The target is the minor capsid protein from Listeriaceae.

Target sequence: MIQRRLLIHNVEYKEYIPKSAYGEEWEEPVPVNRVRVQPVNRVVKTSNGDDIQSSTLIFIDRINSSPAFRPSEKSIFIFDNREYNVVSVDEVYTRGSNVHHWEVYCN

Starting nanobody, numbered sequentially along the chain: QVQLQESGGGLVQPGGSLRLSCAASGFTDRVASLSWVRQAPGEGREWVSSIFPLDGTIFYAKSVKGRFTIARDNVKNTLYLLMDSLKSDDTAVYYCAKSNSPFGASADSWGQGTQVTVSS

Modelled complex:
């Protein structure tokens, strides 16, 4: 698990609604607590195979984050009054079959 | 194969209460959320509430917060929605959903639904 003293940020999450009749839509924001938000400078690959620049990395820990979940691409995180689009999510494992944490690349 | 079956809908007066139930059987996957979603005639589906089985986190839509309560009985594999202070705007077909995503908008399994009608 990622230690709680490293998971000092609280954010909001807007889940993307695929196949909305109204074009692109998102659910209302919900809180996601005990995460870590940090800058990154990295090119990441989306599920479509596109290369996209990511400037922000969010850690969600299986044990210590609330809720613990895998964000979907195109969803939005809100932190410090800014919106961050999810472009890529990596599942990180250590030894077992259970995910250790998620690394969420945003721009 | 997961099967979801809603029940407990009905006709009530404004200010009334109902308890909806969702029996889940054949549950073989871990899911991010179990949710209630509703659909009024001629409208898109509206998320109502979710519970995250892993840590027990619960969310409510603003339109129902303080009036509705989501609960789960792990022994019976049953999801509940306790609805109090019902309004005409709550009239809809209510579905329970399971999803690998955190909210019911992208659910991969749905029940058949149960009708809730609130009429003056």
């Amino acid at each position: 698990m990622i230690q709680r003293r490293l998971l000092i940020h609280n954010v909001e999450y807007k889940e993307y609604i695929p196949k909305s009749a109204y074009g692109e839509e998102w659910e209302e924001p919900v809180p996601v607590n005990r995460v870590r938000v940090q800058p990154v400078n990295r090119v990441v690959k989306t599920s479509n195979g596109d290369d996209i620049q990511s400037s922000t990395l969010i850690f969600i820990d299986r044990i210590n984050s609330s809720p613990a979940f895998r964000p979907s691409e195109k969803s939005i995180f809100i932190f410090d009054n800014r919106e961050y689009n999810v472009v890529s999510v990596d599942e990180v494992y250590t030894r077992g079959s259970n995910v250790h944490h998620w690394e969420v690349y945003c721009n | 194969q997961v099967q979801l079956q809603e029940s407990g809908g009905g006709l009530v007066q404004p200010g009334g209460s109902l308890r909806l139930s969702c029996a889940a059987s054949g549950f073989t996957d871990r899911v991010a959320s179990l949710s209630w979603v509703r659909q009024a005639p001629g409208e898109g589906r509206e998320w109502v509430s979710s519970i995250f089985p892993l840590d027990g986190t619960i969310f409510y839509a603003k339109s129902v917060k303080g009036r509705f309560t989501i609960a789960r009985d792990n022994v019976k594999n049953t999801l509940y929605l306790l609805m109090d202070s019902l309004k005409s705007d709550d009239t809809a077909v209510y579905y329970c959903a399971k999803s690998n995503s955190p909210f019911g908008a992208s659910a991969d399994s749905w029940g058949q639904g149960t009708q809730v009608t609130v009429s003056s």

All structures here are computed, and every effect on binding is estimated from those models rather than measured.

The first candidate changes the binder's CDR3 twice: F to Y at position 103 and A to G at position 105. F103 rests against target E15 and V30, with a backbone hydrogen bond to E15, while A105 only grazes target E15, I17 and E27. The pair is predicted to weaken binding greatly and is dropped. No reliable pose emerges, so contacts cannot explain the loss.

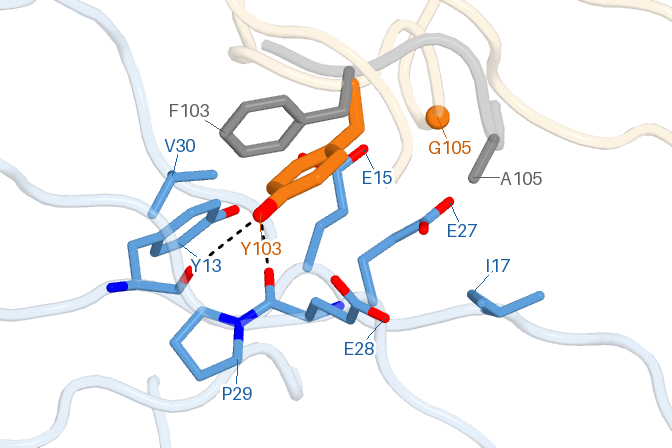
F to Y at position 103 and A to G at position 105 near target E15, I17, E27 and V30, with old side chains gray, new ones orange and target residues blue. In every panel, a dashed line is a polar contact in that particular model; the text counts only contacts that most of the models share.

Next, F to Y at position 103 is paired with D to G at position 55, in CDR2, where D55 lightly brushes target S65 through A68. Predicted binding is much weaker, and the starting design stays. The pose is again uncertain. Suspicion falls on the tyrosine common to both candidates, whose hydroxyl may be hard to accommodate, although it is never tested alone.

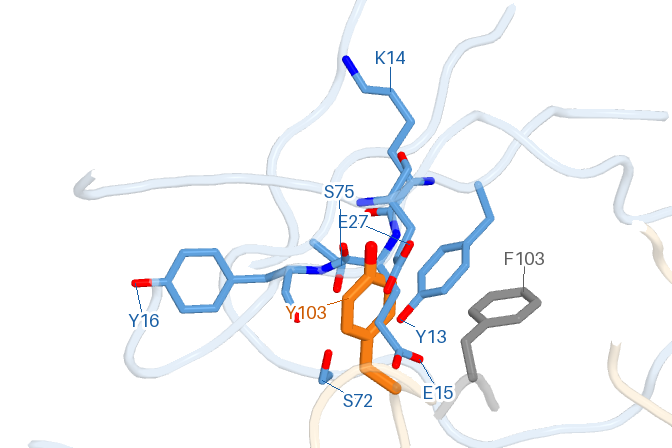
F to Y at position 103, laid onto the earlier design's pose, near target Y13, E15 and E27.

Another candidate combines R to D at position 30, in CDR1, with L to M at position 54, in CDR2. R30 holds its positive charge near target R62, and L54 scarcely reaches target R62 and A68. Together they are predicted to strengthen binding, and both are kept. D30 has no stable partner in this model, while M54 lies against target R62. Relief of charge repulsion and closer packing are both plausible contributors.

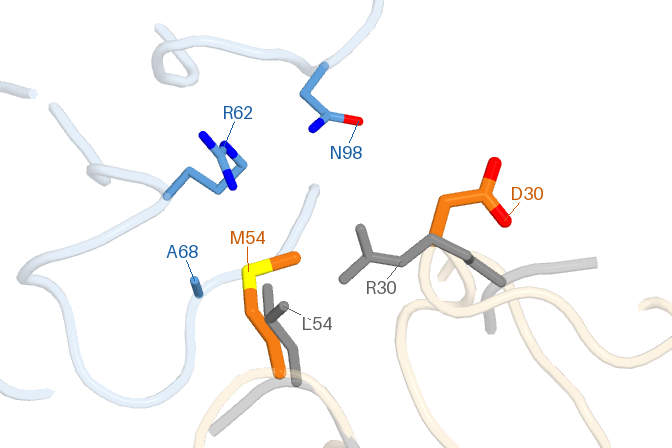
R to D at position 30 and L to M at position 54, with target R62 and A68.

On that background come F to N at position 59, in CDR2, and S to N at position 101, in CDR3. F59 covers target V30, P31 and P67, and S101 hydrogen-bonds to target E15. The candidate is predicted to weaken binding and is set aside. N101 bonds to target S72 and the R70 backbone, but N59 hardly reaches target V30. The pose shifts, separating binder T57 from target S66 and P67. New polar contacts apparently cannot make up for uncovering a hydrophobic patch.

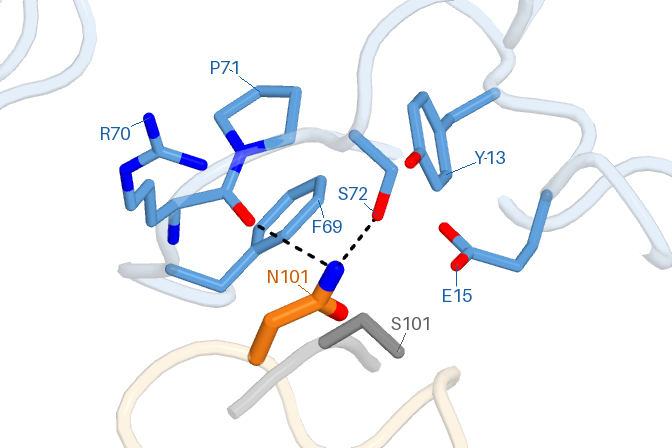
S to N at position 101, with target E15, R70 and S72.

Now consider S to G at position 101 with S to R at position 106, both in CDR3. S101 bonds to target E15, and S106 touches target P18. The prediction is stronger binding, making this the best design so far. G101 makes little contact, but R106 lies along target E15 and S72, forms a salt bridge with E15 and bonds to the backbone of R70, despite that residue's like charge. Its longer reach probably helps, though the glycine may contribute too.

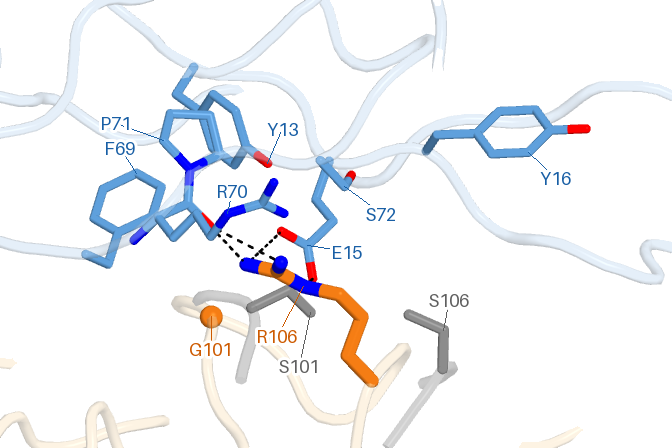
S to R at position 106 and S to G at position 101, with target E15, R70 and S72.

In CDR2, F to M at position 52 replaces a ring that sits against target P67. This substitution is predicted to weaken binding sharply, so F52 stays. M52 still meets the proline, and binder A105 gains contact with target I17, but binder D55 loses a hydrogen bond to target S66. Aromatic faces stack well on proline, and a flexible chain may support this loop less well.

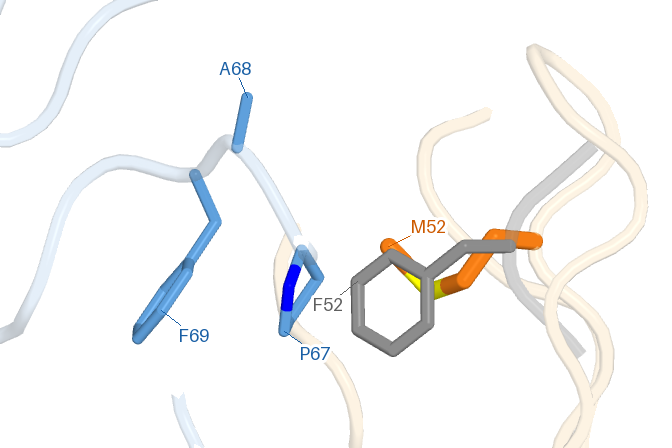
F to M at position 52, beside target P67, A68 and F69.

The next candidate joins T to S at position 57, in CDR2, with R to S at position 106. T57 bonds to target S66 and touches P67, while R106 spans target E15, R70 and S72. A large weakening of binding is predicted, and neither substitution is retained. S57 still bonds to target S66 and S106 bonds to target E15, but both positions lose their packing. Hydrogen bonds alone seem insufficient, though the blame cannot be divided.

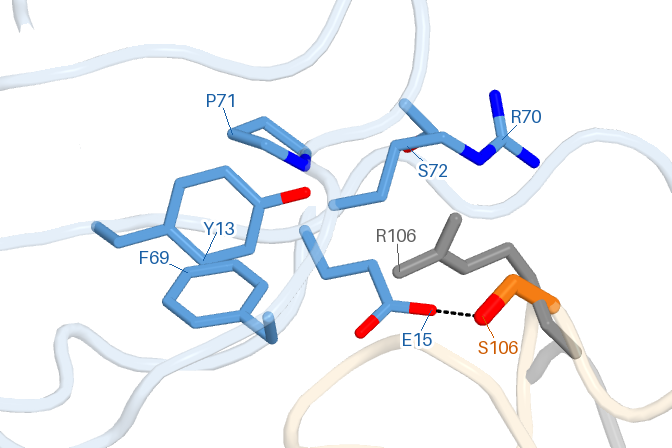
R to S at position 106, with target E15, R70 and S72.

F to G at position 103 removes a ring that currently contacts target E15, E27 and V30. Binding is predicted to strengthen, and the glycine is carried forward. G103 itself only skims target E27, but binder G104 and A105 now bond to that glutamate through their backbones, and A105 settles against target I17. Binder framework residue W47 loses contact with target E28. Removing bulk probably lets the loop lie closer, so a residue can touch the target and still hinder its neighbours.

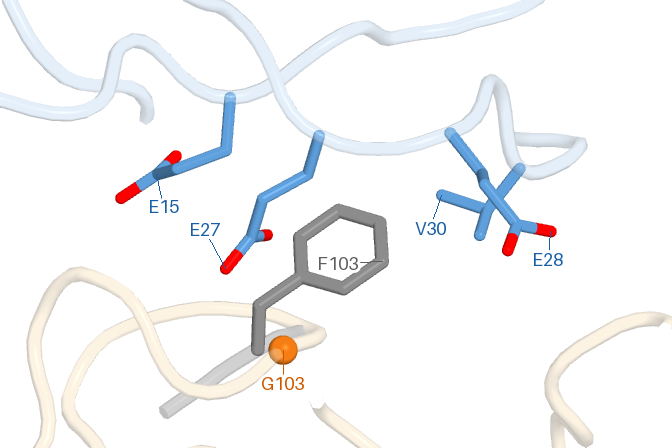
F to G at position 103, with target E15, E27 and V30.

A to G at position 105 is then tried alone. The alanine touches target I17 and E27 and makes a backbone hydrogen bond to E27. Weaker binding is predicted, so alanine remains. Glycine preserves the bond but loses the packing, and binder F52 parts from target F69. The methyl group seems to fill a useful space.

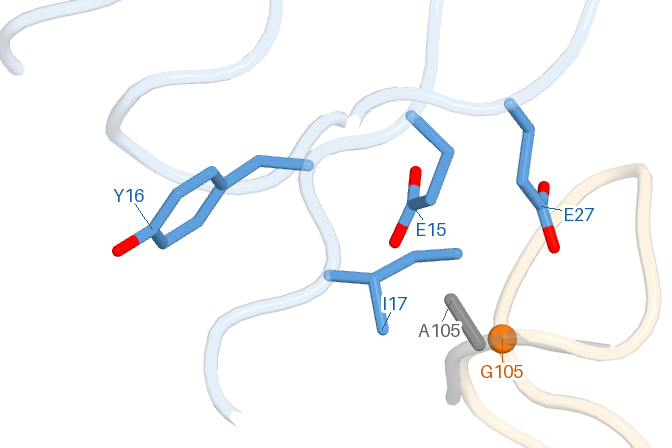
A to G at position 105, with target I17 and E27.

T to I at position 57 replaces the threonine that bonds to target S66 and leans on P67. Predicted binding is essentially unchanged, and T57 is retained. Isoleucine gives up the hydrogen bond but keeps the proline contact, while binder V31 gains contact with target R62. Packing by a branched side chain may matter more here than the hydroxyl.

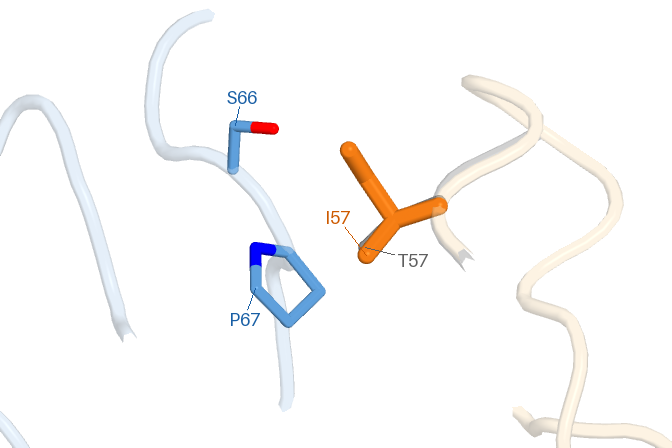
T to I at position 57, beside target S66 and P67.

With F to I at position 52, a branched aliphatic group replaces the ring that now touches target P67 and F69. This is predicted to weaken binding severely and is discarded. I52 reaches only the proline, and binder M54 and T57 lose their packing against target R62 and P67, respectively. Hydrophobicity alone does not appear to replace the ring's shape.

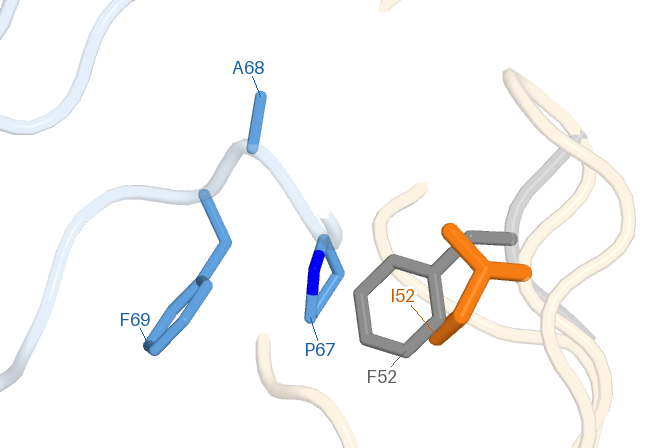
F to I at position 52, beside target P67, A68 and F69.

A to H at position 105 puts an imidazole where alanine meets target I17 and E27. The models predict much weaker binding, leaving the best design so far unchanged. Histidine touches both residues and hydrogen-bonds to E27, but the backbone bonds from binder positions 104 and 105 disappear. Binder F52 and M54 also lose contact with target F69 and R62. The larger side chain probably displaces the loop.

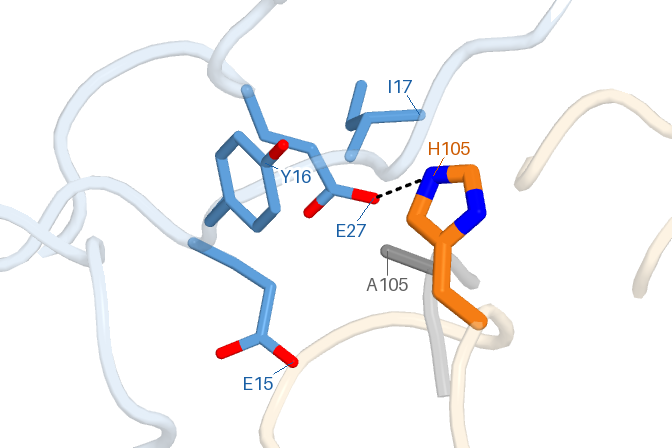
A to H at position 105, with target I17 and E27.

Another pair is D to T at position 29, in CDR1, and R to Y at position 106. D29 has no lasting target contact, whereas R106 engages target E15, R70 and S72. Binding is predicted to weaken greatly, and both are dropped. There is no dependable pose from which to read contacts. A rigid ring fitting poorly at position 106 is a reasonable guess, but this pair cannot establish it.

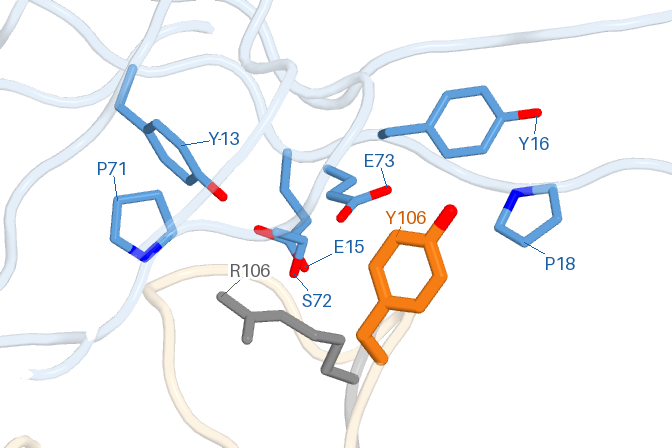
R to Y at position 106, with target E15, P18 and S72.

F to W at position 52 enlarges the ring lying against target P67 and F69. The substitution is predicted to weaken binding and is not adopted. Tryptophan keeps both contacts, although binder M54 separates from target R62. The penalty is smaller than with methionine or isoleucine, suggesting that the site prefers an aromatic ring of phenylalanine's size.

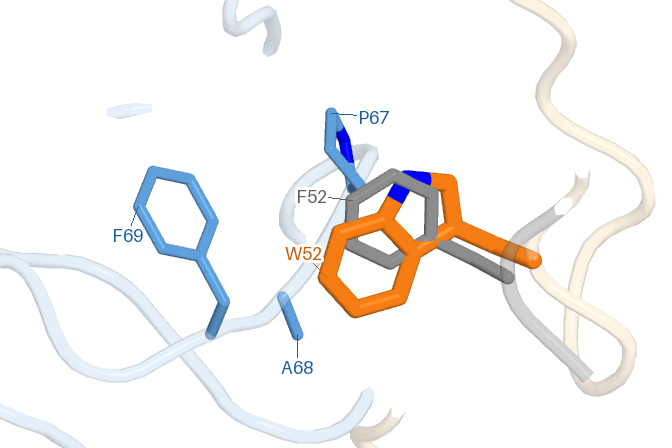
F to W at position 52, beside target P67, A68 and F69.

A to L at position 105 places a larger hydrophobic group where alanine contacts target I17 and E27. Predicted binding weakens, so A105 stays. Leucine touches both residues, but the loop's backbone bonds to target E27 are lost. Binder G103 gains a bond to target E15, and binder R106 trades the target's R70 backbone for that of Y16. As with histidine, extra bulk seems to push the loop into a less favorable arrangement.

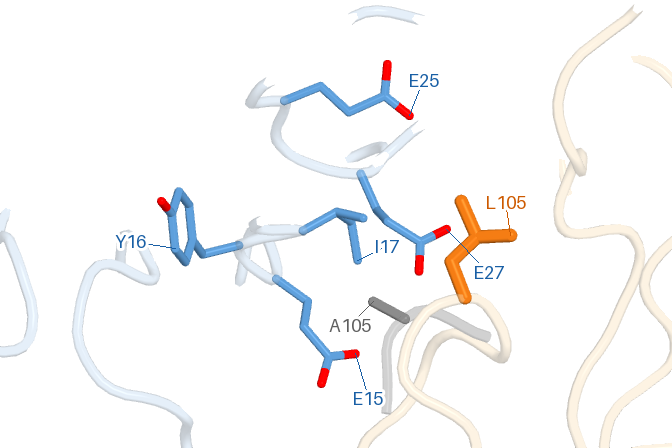
L replacing A at position 105, with target E15, Y16, I17 and E27.

D to H at position 29 comes together with M to Q at position 54. D29 has no regular partner, and M54 rests on target R62. The pair is predicted to leave binding about the same and is not carried forward. H29 just grazes target N98, while Q54 bonds to the backbone of target R62. That polar contact may offset the lost packing.

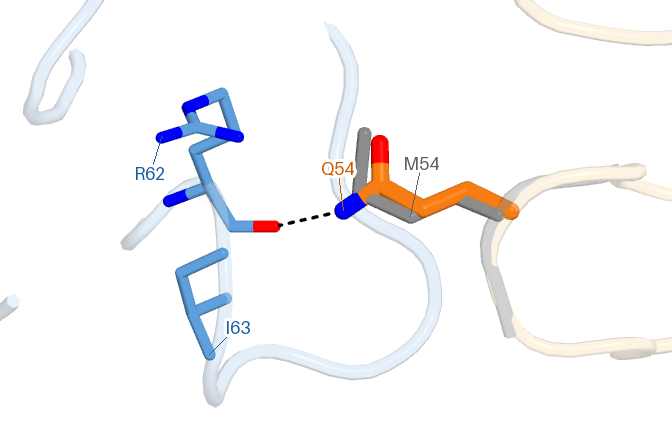
M to Q at position 54, with target R62 and I63.

In CDR1, A to F at position 32 enlarges a residue that only brushes target F69. It is predicted to strengthen binding and joins the best design so far. F32 makes no consistent contact with the target, so the contacts do not explain the gain. It might brace the binder's own loops, but that is conjecture.

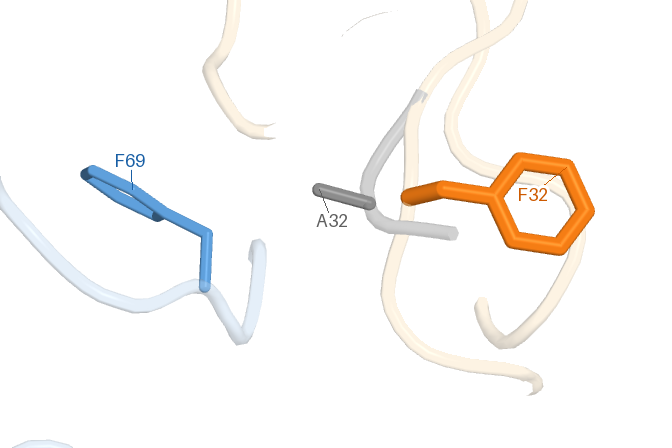
A to F at position 32, with target F69.

R to Q at position 106 removes the charge from a residue that lies against target E15 and S72, forms a salt bridge with E15 and bonds to the R70 backbone. Little change in binding is predicted, and arginine stays. Glutamine keeps the packing and bonds to the backbone of target Y16. The loop's backbone bonds to target E27 are lost, while binder W47, M54 and G103 gain contacts with target E28, I63 and E15, respectively. Reach and packing may count for more here than charge.

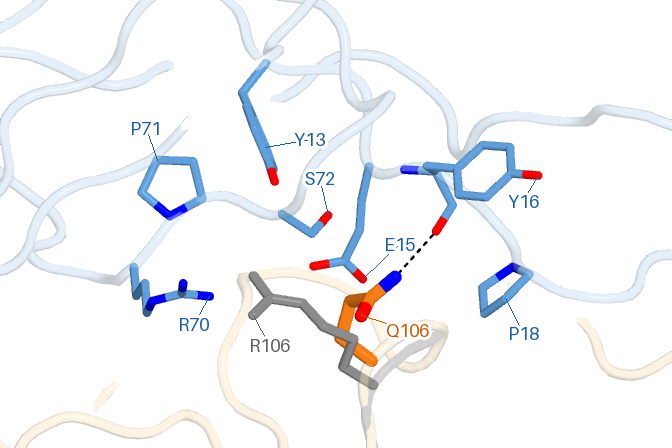
R to Q at position 106, with target E15, Y16, R70 and S72.

The best design overall is: QVQLQESGGGLVQPGGSLRLSCAASGFTDDVFSLSWVRQAPGEGREWVSSIFPMDGTIFYAKSVKGRFTIARDNVKNTLYLLMDSLKSDDTAVYYCAKSNGPGGARADSWGQGTQVTVSS

It carries R to D at position 30, A to F at position 32, L to M at position 54, S to G at position 101, F to G at position 103 and S to R at position 106. Its interface is modelled with confidence, and it is predicted to bind far more strongly than the starting nanobody.

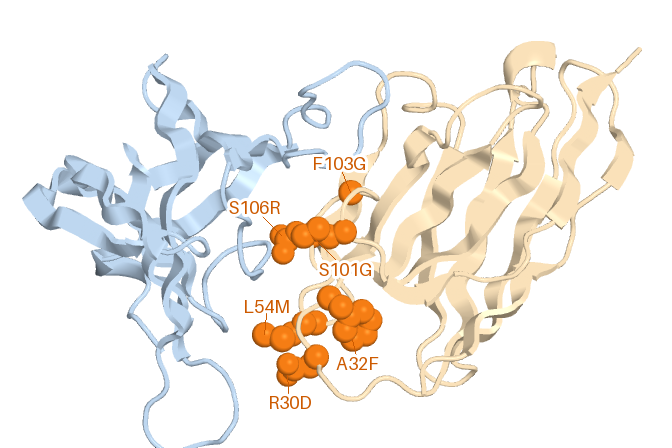
The whole final complex, with the target pale blue, the binder pale orange and side chains that differ from the start as orange spheres.

The predictions favor a binder whose CDR2 covers the surface around target P67. That means phenylalanine at position 52, probably a hydrophobic ring at 59 reaching target V30 and P31, and threonine or isoleucine at 57. In the best design, binder D55 and T57 also hydrogen-bond to target S66. Near target R62, the favored arrangement has binder D30, which forms a salt bridge with it in the final model, alongside packing from binder V31 and M54. Glutamine appears tolerable at 54, and phenylalanine is favored at 32 for reasons the contacts leave open.

In CDR3, the models favor a compact loop, with P102 against target Y13, V30 and F69, glycine at 103, and the backbones of G104 and A105 bonding to target E27. Alanine is the best size tried beside target I17, and binder position 106 suits a long, flexible polar side chain, arginine or glutamine, lying along target E15 and S72. The predictions argue against a nonaromatic or larger residue at binder position 52 and against shrinking or enlarging 105. Less firmly, because the evidence comes from paired substitutions, they also discourage positive charge at 30, asparagine at 59, serine at 57 or 106, and tyrosine at 103 or 106.